Side-chain swaps in a nanobody designed against CorA

The starting design was a 118-residue nanobody (VHH), modelled side-on against the magnesium and cobalt transport protein CorA from Verrucomicrobiota, or possibly just one domain of it. All structures and binding outcomes here are computational estimates, and none was measured.

Target sequence: MIRSLAFTTQGRLHTENVETFLMPTLLSDTNLFLWIDLENPTPEESKFVLEELFHFHPLSIEDCVKASPSPKVEEFQPKDDDRFASYLFMVIHAVDYNRKDGVFGTNELNFFLGKNFLVTYHEGTLRSVALTEERAIKGTMHIARARSCGAQSSRCHRGQLQTGAG

Starting nanobody: QVQLVESGGGLVQAGGSLRLSCAASGSTNPDWPFGWYRQAPGKQRDFLAVIPTKESPNYADSVKGRFTISRDNAKNTAYLQMNSLKVEDTAVYYCAAFKSVLYGWYYWGQGTQVTVSS

Here is the predicted structure of the unmutated complex.
Amino acid sequence: MIRSLAFTTQGRLHTENVETFLMPTLLSDTNLFLWIDLENPTPEESKFVLEELFHFHPLSIEDCVKASPSPKVEEFQPKDDDRFASYLFMVIHAVDYNRKDGVFGTNELNFFLGKNFLVTYHEGTLRSVALTEERAIKGTMHIARARSCGAQSSRCHRGQLQTGAG
Amino acid sequence: QVQLVESGGGLVQAGGSLRLSCAASGSTNPDWPFGWYRQAPGKQRDFLAVIPTKESPNYADSVKGRFTISRDNAKNTAYLQMNSLKVEDTAVYYCAAFKSVLYGWYYWGQGTQVTVSS
């Protein structure tokens, strides 16, 4: 399943669930921040977002779609015709507590974080991701632009992650 | 109150070329990005190309090297030059203008038919 949220540079929610054919156009606008969440994606959905839309490095894609035993953080530089300066690939193992059943579990969460985008990829439902989406939709959170610091980028700024409540 | 009118579509043989035009009228702004899209019968609308004012154009992989987007801000017109046309390029072609990315306001043309025959 693909869910998308588009935000202004001031962190206001602009649109949600952007149609897939508009994603390349919106991604080209550096005044928008685009969050794409891949929850239990099909192979076709993964290919569209990770390969066709973003052209992420094959090693990042392989690590994302295969189970990774270890957390990691890696920075990737753009290819010649990429639309962004660089991105950070992260793998974390989130602790997820099923409140109804009282059972702890861990789930792999993958992030692709660039100047004007965040792509999240996970198998299963992660409560922290669902809550963050809910807050963003209700205007209780602003998604800050990520700091993207390649050697080639003089416009790298540390983004500010804000919660809408304050 | 923005109107977009596509023109230049029609019937063309495979390997041929067409140039589509998208004339914008009404309360437009030269800073607006323009895009081209297409929809074949029974399929979803596909992205082809976008041209922002200050940055290089961006293309879908399926048309890169064959299609060229350009704009003439004095005429308030965007163009799509389509070369080496294939039967698979048969579709209704739409232009779009993006008034405000802040509010997600998009203007669409009515579409122009392109038919590529073998």

Numbering runs sequentially along each chain, with no antibody scheme. The nanobody's framework supplied much of the initial contact, mostly with a target helix. Tyr37 and Trp108 lay against target Phe21 and Leu22, Arg45 against target Phe21, and Phe47 against target Pro24. Tyr37 also hydrogen-bonded to target Thr25, and Asp61 to target His55. From the loops, Val50 in CDR2 touched target Thr25, while in CDR3 Phe98 covered target Leu22 and Thr25, and Val101 reached target Leu32.

Each candidate was made from, and compared with, the best design so far, called the reference.

1. Given E55Q in CDR2 and F98L in CDR3, the model expected diminished binding. Glu55 had only grazed target Ser28 and Thr30, whereas Phe98 had rested on target Leu22 and Thr25. The candidate had no reliable pose, so the cost could not be assigned to either the lost charge or the lost ring. The starting design remained the reference.

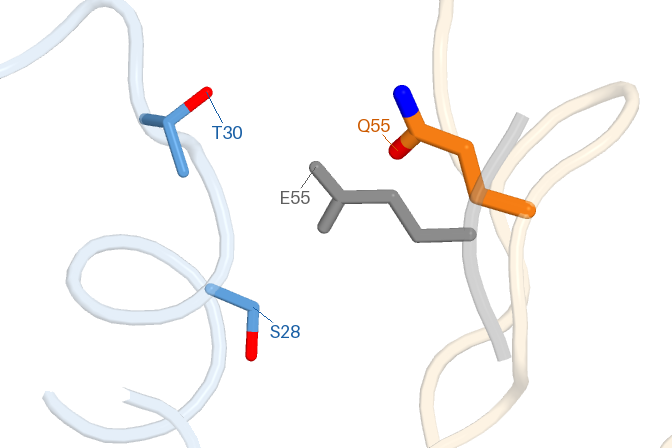
E55Q laid onto the earlier design's pose near target Ser28 and Thr30, with the old side chain gray, the new one orange and target residues blue. In every panel, a dashed line is a polar contact in that particular model; only those that persist from model to model count as bonds in the text.

2. With N58R in CDR2 and S100T and L102E in CDR3, the nanobody was a better predicted binder and became the reference. Asn58 had skimmed target Pro24 and Ser28; the longer Arg58 packed against that proline and hydrogen-bonded to the backbone of target Leu53. Position 100 had no steady contact either way, and Glu102, like the leucine before it, only brushed target His14. The pose shifted, bringing Phe47 onto target Phe21 and Trp105 onto target His14, while Asp61 lost its hydrogen bond. Arginine's reach was a plausible contributor, though no swap was isolated.

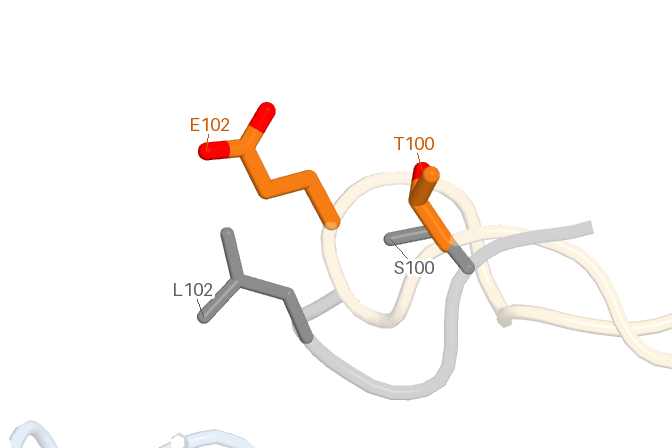
L102E and S100T, with the old binder laid onto the new pose and no target residue close enough to draw.

3. If Y106K was made in CDR3, the nanobody was predicted to bind far worse, so the reference stood. Tyr106 had leaned on target Leu22, and the lysine version could not be placed with confidence. A flexible, charged side chain was probably a poor substitute for a ring beside that leucine.

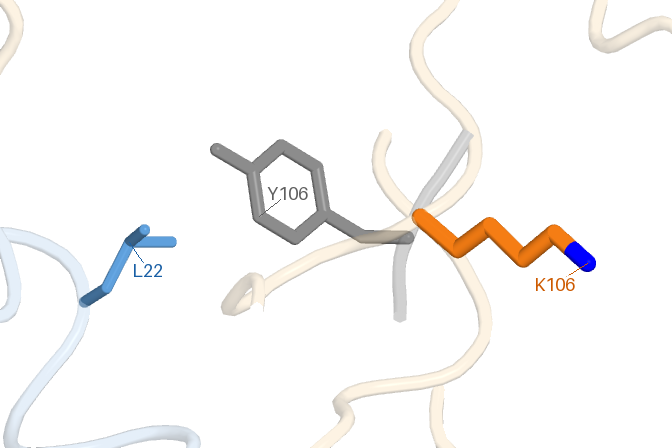
Y106K laid onto the earlier design's pose beside target Leu22.

4. Given R58E and F98D, the model expected greatly diminished binding, and both were dropped. Arg58 had held target Pro24 and the Leu53 backbone, and Phe98 had sat on target Thr25. No dependable pose emerged. Either acid could have been responsible: glutamate cannot donate a hydrogen bond as arginine does, and aspartate offers little nonpolar surface for packing.

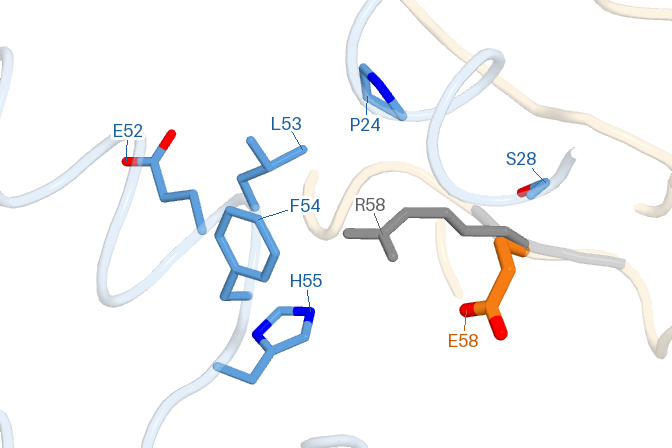
R58E laid onto the earlier design's pose near target Pro24, Glu52, Leu53 and His55.

5. The candidate carrying F98I and V101P, both in CDR3, was a far worse predicted binder and was set aside. Phe98 had contacted target Thr25, and Val101 target His14 and Leu32, but the new arrangement was too uncertain to read. Isoleucine branches close to the backbone and proline restricts it, so either may have distorted the loop.

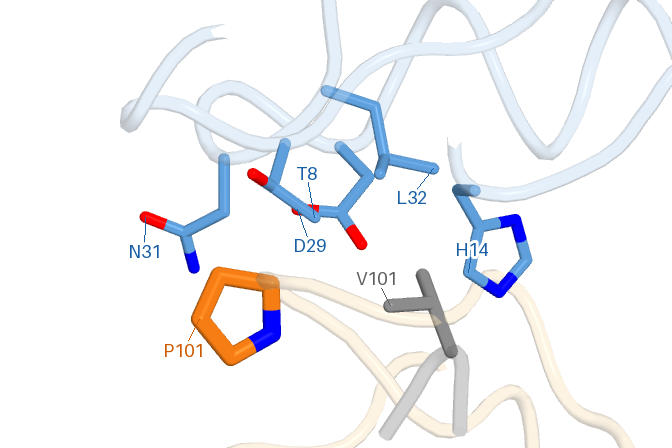
V101P laid onto the earlier design's pose near target Thr8, His14 and Leu32.

6. With W105Y alone, the nanobody was expected to bind far worse, leaving the reference unchanged. Trp105 in CDR3 had spanned target His14 and Leu26, and the tyrosine candidate settled into no convincing pose. Keeping an aromatic ring was not enough here, and the contacts did not reveal why.

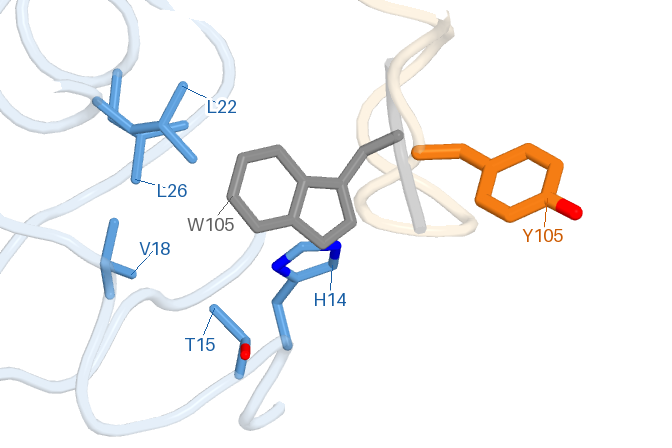
W105Y laid onto the earlier design's pose near target His14, Thr15 and Leu26.

7. Given Y106F, the model expected improved binding, and this candidate became the reference. Phe106 lay against target Leu22 just as the tyrosine had, and neighbouring Trp105 picked up target Thr15. Since only a hydroxyl was removed, the likely reading was that this spot preferred a wholly nonpolar ring, which also fitted the lysine result.

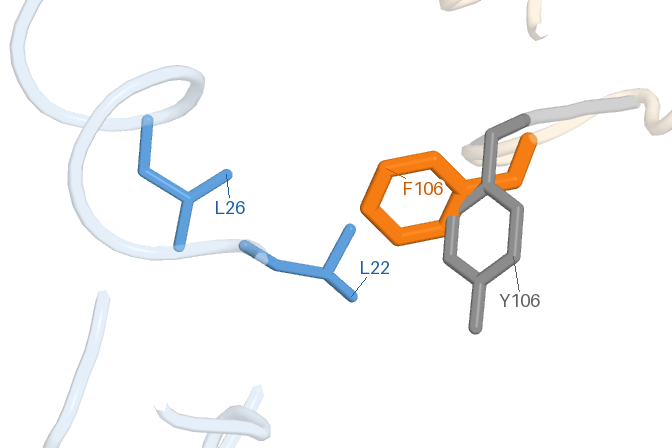
Y106F beside target Leu22 and Leu26.

8. Carrying F98L and W105D, the nanobody was a better predicted binder, and both swaps were kept. Leu98 touched target Thr25 and Leu26, where phenylalanine had reached only Thr25. Asp105 gave up the tryptophan's contacts with target His14, Thr15 and Leu26 and formed no steady ones. Meanwhile Phe106 extended onto target Leu26, and Arg58 packed against target Leu53. Removing bulk may have let Leu98 and Phe106 settle onto the helix. F98L had also been in the weaker candidate 1, so its value probably depended on its company.

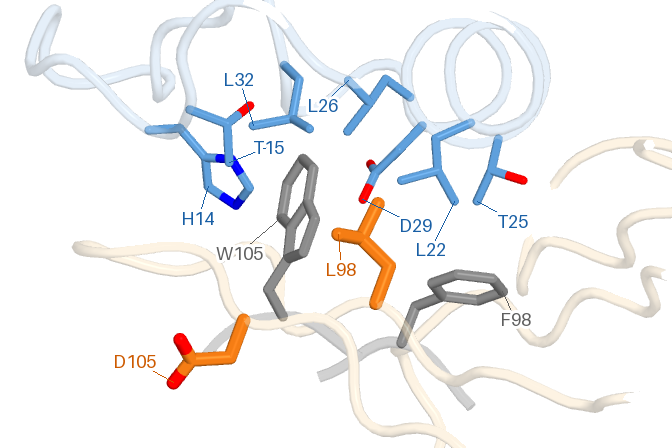
F98L and W105D near target His14, Thr15, Thr25 and Leu26.

9. If T100E and G104Y were made in CDR3, predicted binding was far worse, so neither was retained. Thr100 had by then been resting on target Asp29, a contact glutamate lost, perhaps through charge repulsion. Where Gly104 had grazed target His14 and Thr15, Tyr104 packed on both and on target Leu26, and its backbone hydrogen-bonded to His14. Val50 gained target Ser28, but Lys99 lost its own backbone bond to target His14. The added contacts did not make a better design.

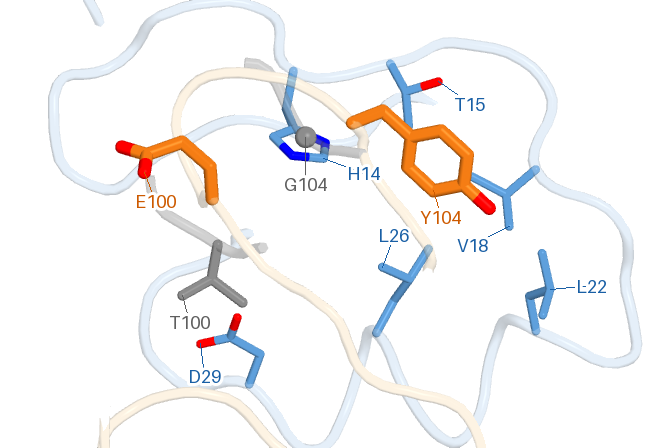
G104Y and T100E near target His14, Thr15, Leu26 and Asp29.

10. Given T100N, Y103L and F106Y, all in CDR3, the model expected greatly diminished binding, and the reference held. Thr100 had touched target Asp29, Tyr103 had skimmed target Leu13 and His14, and Phe106 had covered target Leu22, Thr25 and Leu26. No trustworthy pose remained. The restored hydroxyl was a reasonable suspect after candidate 7, but the other swaps could have contributed.

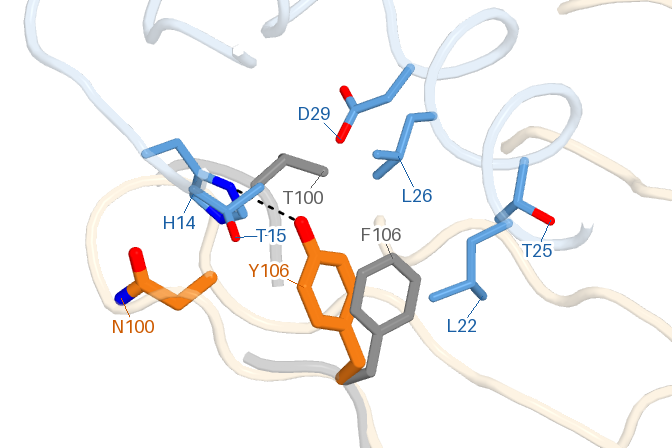
F106Y and T100N near target Leu22, Thr25, Leu26 and Asp29.

11. The L98P candidate was a far worse predicted binder and was discarded. Leu98 had fitted against target Thr25 and Leu26, whereas proline touched target Asp29 instead, and Arg58 came off target Pro24. Proline probably lacked the reach to cover the helix and may also have bent the base of CDR3.

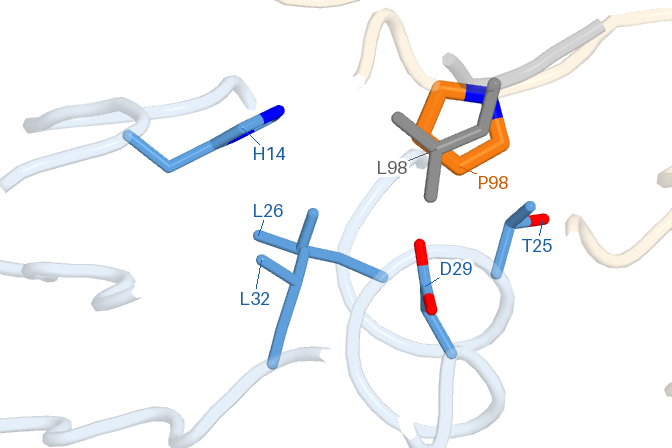
L98P near target Thr25, Leu26 and Asp29.

12. With K99L in CDR3, the nanobody was expected to bind far worse, so the lysine stayed. Both residues hydrogen-bonded to target His14 through their backbone. Val50 gained target Ser28 and Arg58 lost target Pro24, which hardly explained so large a drop. The loop may simply have preferred a polar side chain here.

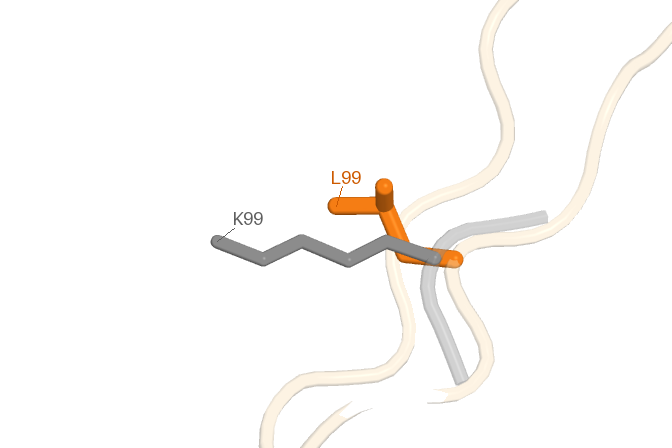
K99L, with no target residue close enough to draw.

13. Given R58K, the model expected greatly diminished binding, and arginine was retained. Arg58 had packed on target Pro24 and Leu53 and bonded to the latter's backbone. Lys58 made no steady contact, although Val50 again picked up target Ser28. Positive charge was therefore insufficient, suggesting that arginine's length and flat, hydrogen-bonding guanidinium group were what mattered.

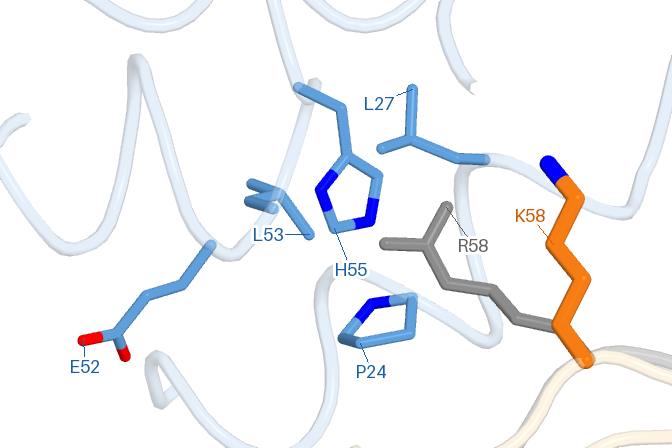
R58K near target Pro24, Glu52 and Leu53.

14. With K99D and V101A in CDR3, the nanobody was a better predicted binder and took over as the reference. Asp99 kept the backbone hydrogen bond to target His14. Val101 no longer had a steady contact, and the smaller alanine just brushed target Thr8 and His14. Glu102 gained packing against target Arg12, a good charge match. The loop may have seated more comfortably, but neither swap could be credited alone.

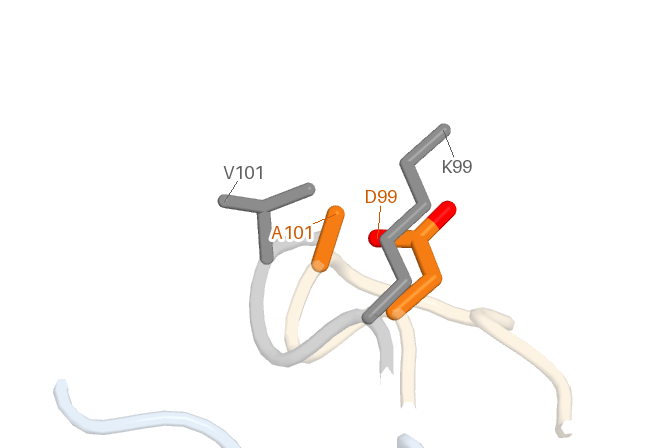
K99D and V101A, with no target residue near enough to be shown.

15. If P52T and K54S were made in CDR2, the nanobody was predicted to bind about equally well, and the reference was kept. Thr52 rested on target Ser28 as proline had. Lys54 had lacked a steady partner, and serine only grazed target Thr30. This edge of the interface appeared to tolerate small polar residues.

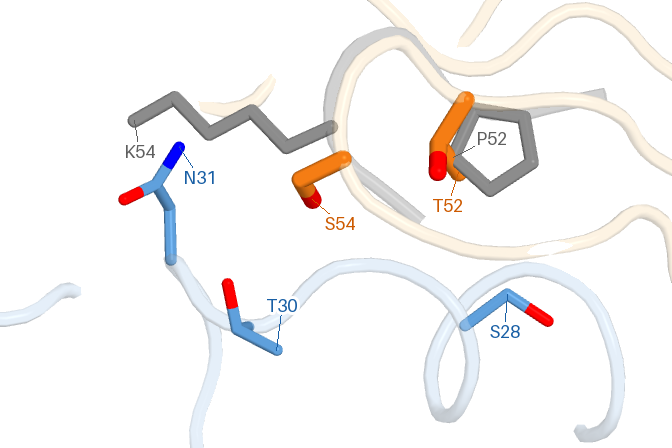
P52T and K54S near target Ser28, Thr30 and Asn31.

16. Given T100E, Y103E and G104Y, the model expected greatly diminished binding, and none was adopted. Glu100 kept threonine's contact with target Asp29 and hydrogen-bonded to target Asn31, but it put two negative charges close together. Positions 103 and 104, previously only in light contact, both formed backbone hydrogen bonds to target His14, and Tyr104 packed against it. Asp99 lost its bond to that histidine. As in candidate 9, repulsion or displacement of residue 99 could have been the cost.

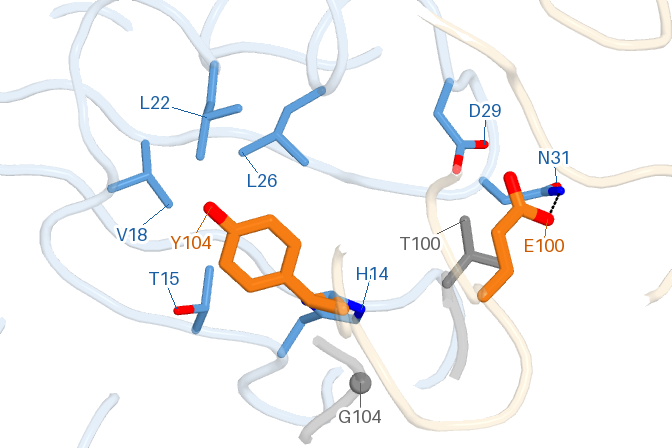
G104Y and T100E near target His14, Asp29 and Asn31.

17. The candidate with K54S in CDR2 and G104S in CDR3 was about as good a predicted binder as the reference, which stayed. Position 54 had no steady contact before or after. Gly104 had skimmed target His14 and Thr15; now both Ser104 and Tyr103 formed backbone-to-backbone hydrogen bonds with His14. A small side chain seemed acceptable at 104, though the extra bonds brought no clear gain.

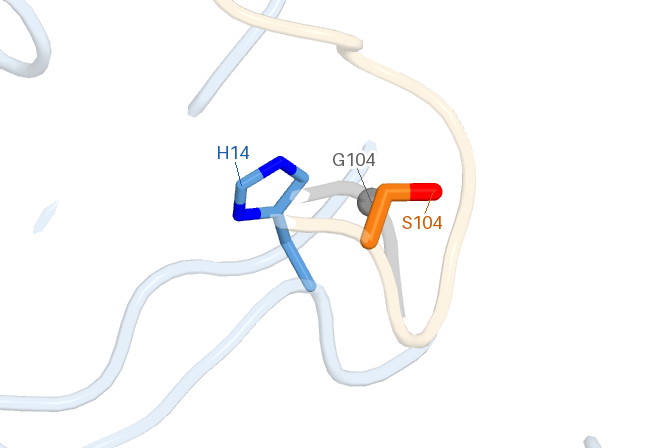
G104S beside target His14, with the old binder laid onto the new pose.

18. With R58E and F106V, the nanobody was expected to bind far worse, and both were rejected. Glu58 lost the arginine's hold on target Pro24 and the Leu53 backbone. Val106 still touched target Leu22 but fell short of Thr25 and Leu26, which phenylalanine had covered. Both losses probably mattered, although their shares could not be separated.

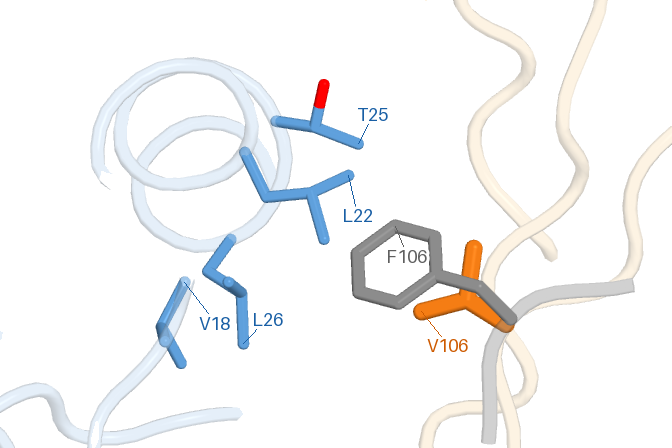
F106V near target Leu22, Thr25 and Leu26.

The best design overall was candidate 14, which carried N58R, F98L, K99D, S100T, V101A, L102E, W105D and Y106F. It had a confidently modelled interface and was predicted to bind far better than the start.

Final nanobody: QVQLVESGGGLVQAGGSLRLSCAASGSTNPDWPFGWYRQAPGKQRDFLAVIPTKESPRYADSVKGRFTISRDNAKNTAYLQMNSLKVEDTAVYYCAALDTAEYGDFYWGQGTQVTVSS

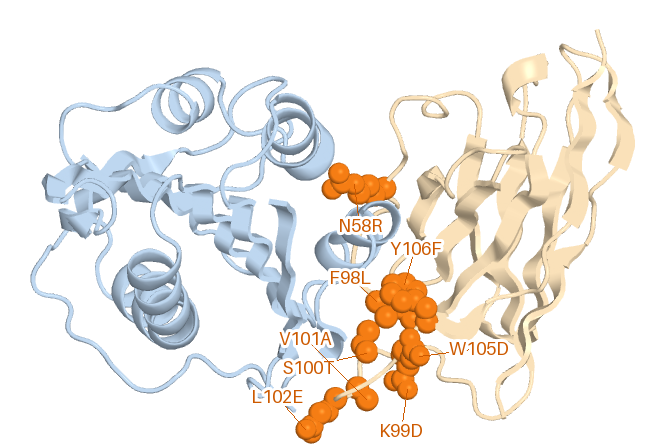
The whole final complex, with the target pale blue, the nanobody pale orange and side chains that differ from the start as orange spheres.

The predictions favored a binder that covered the target helix from Phe21 to Leu26 with largely nonpolar surfaces. Framework Tyr37, Arg45, Phe47 and Trp108, never varied, did this alongside Val50, Leu98 and Phe106, with Tyr37 hydrogen-bonding to target Thr25. The best-supported choices were phenylalanine at 106, a ring without a hydroxyl, and arginine at 58, reaching target Pro24 and the Leu53 backbone. Leucine suited 98 when it arrived together with Asp105.

Around that core, the favored design had Asp99 bonding through its backbone to target His14, a compact Thr100 against target Asp29, Glu102 against target Arg12, and Asp61 in a salt bridge with target Arg83. Small residues served at 101 and 104. Two like-charge pairings remained untested in isolation: Glu55 near target Asp29, and Lys64 near target Arg83.

The predictions argued against lysine at 58 or 106, proline at 98, leucine at 99 and tyrosine at 105. Glutamate at 58, and Glu100 paired with Tyr104, also fared poorly, though only in combined swaps. Above all, the model favored keeping the helix covered and Arg58 anchored over adding more contacts around target His14.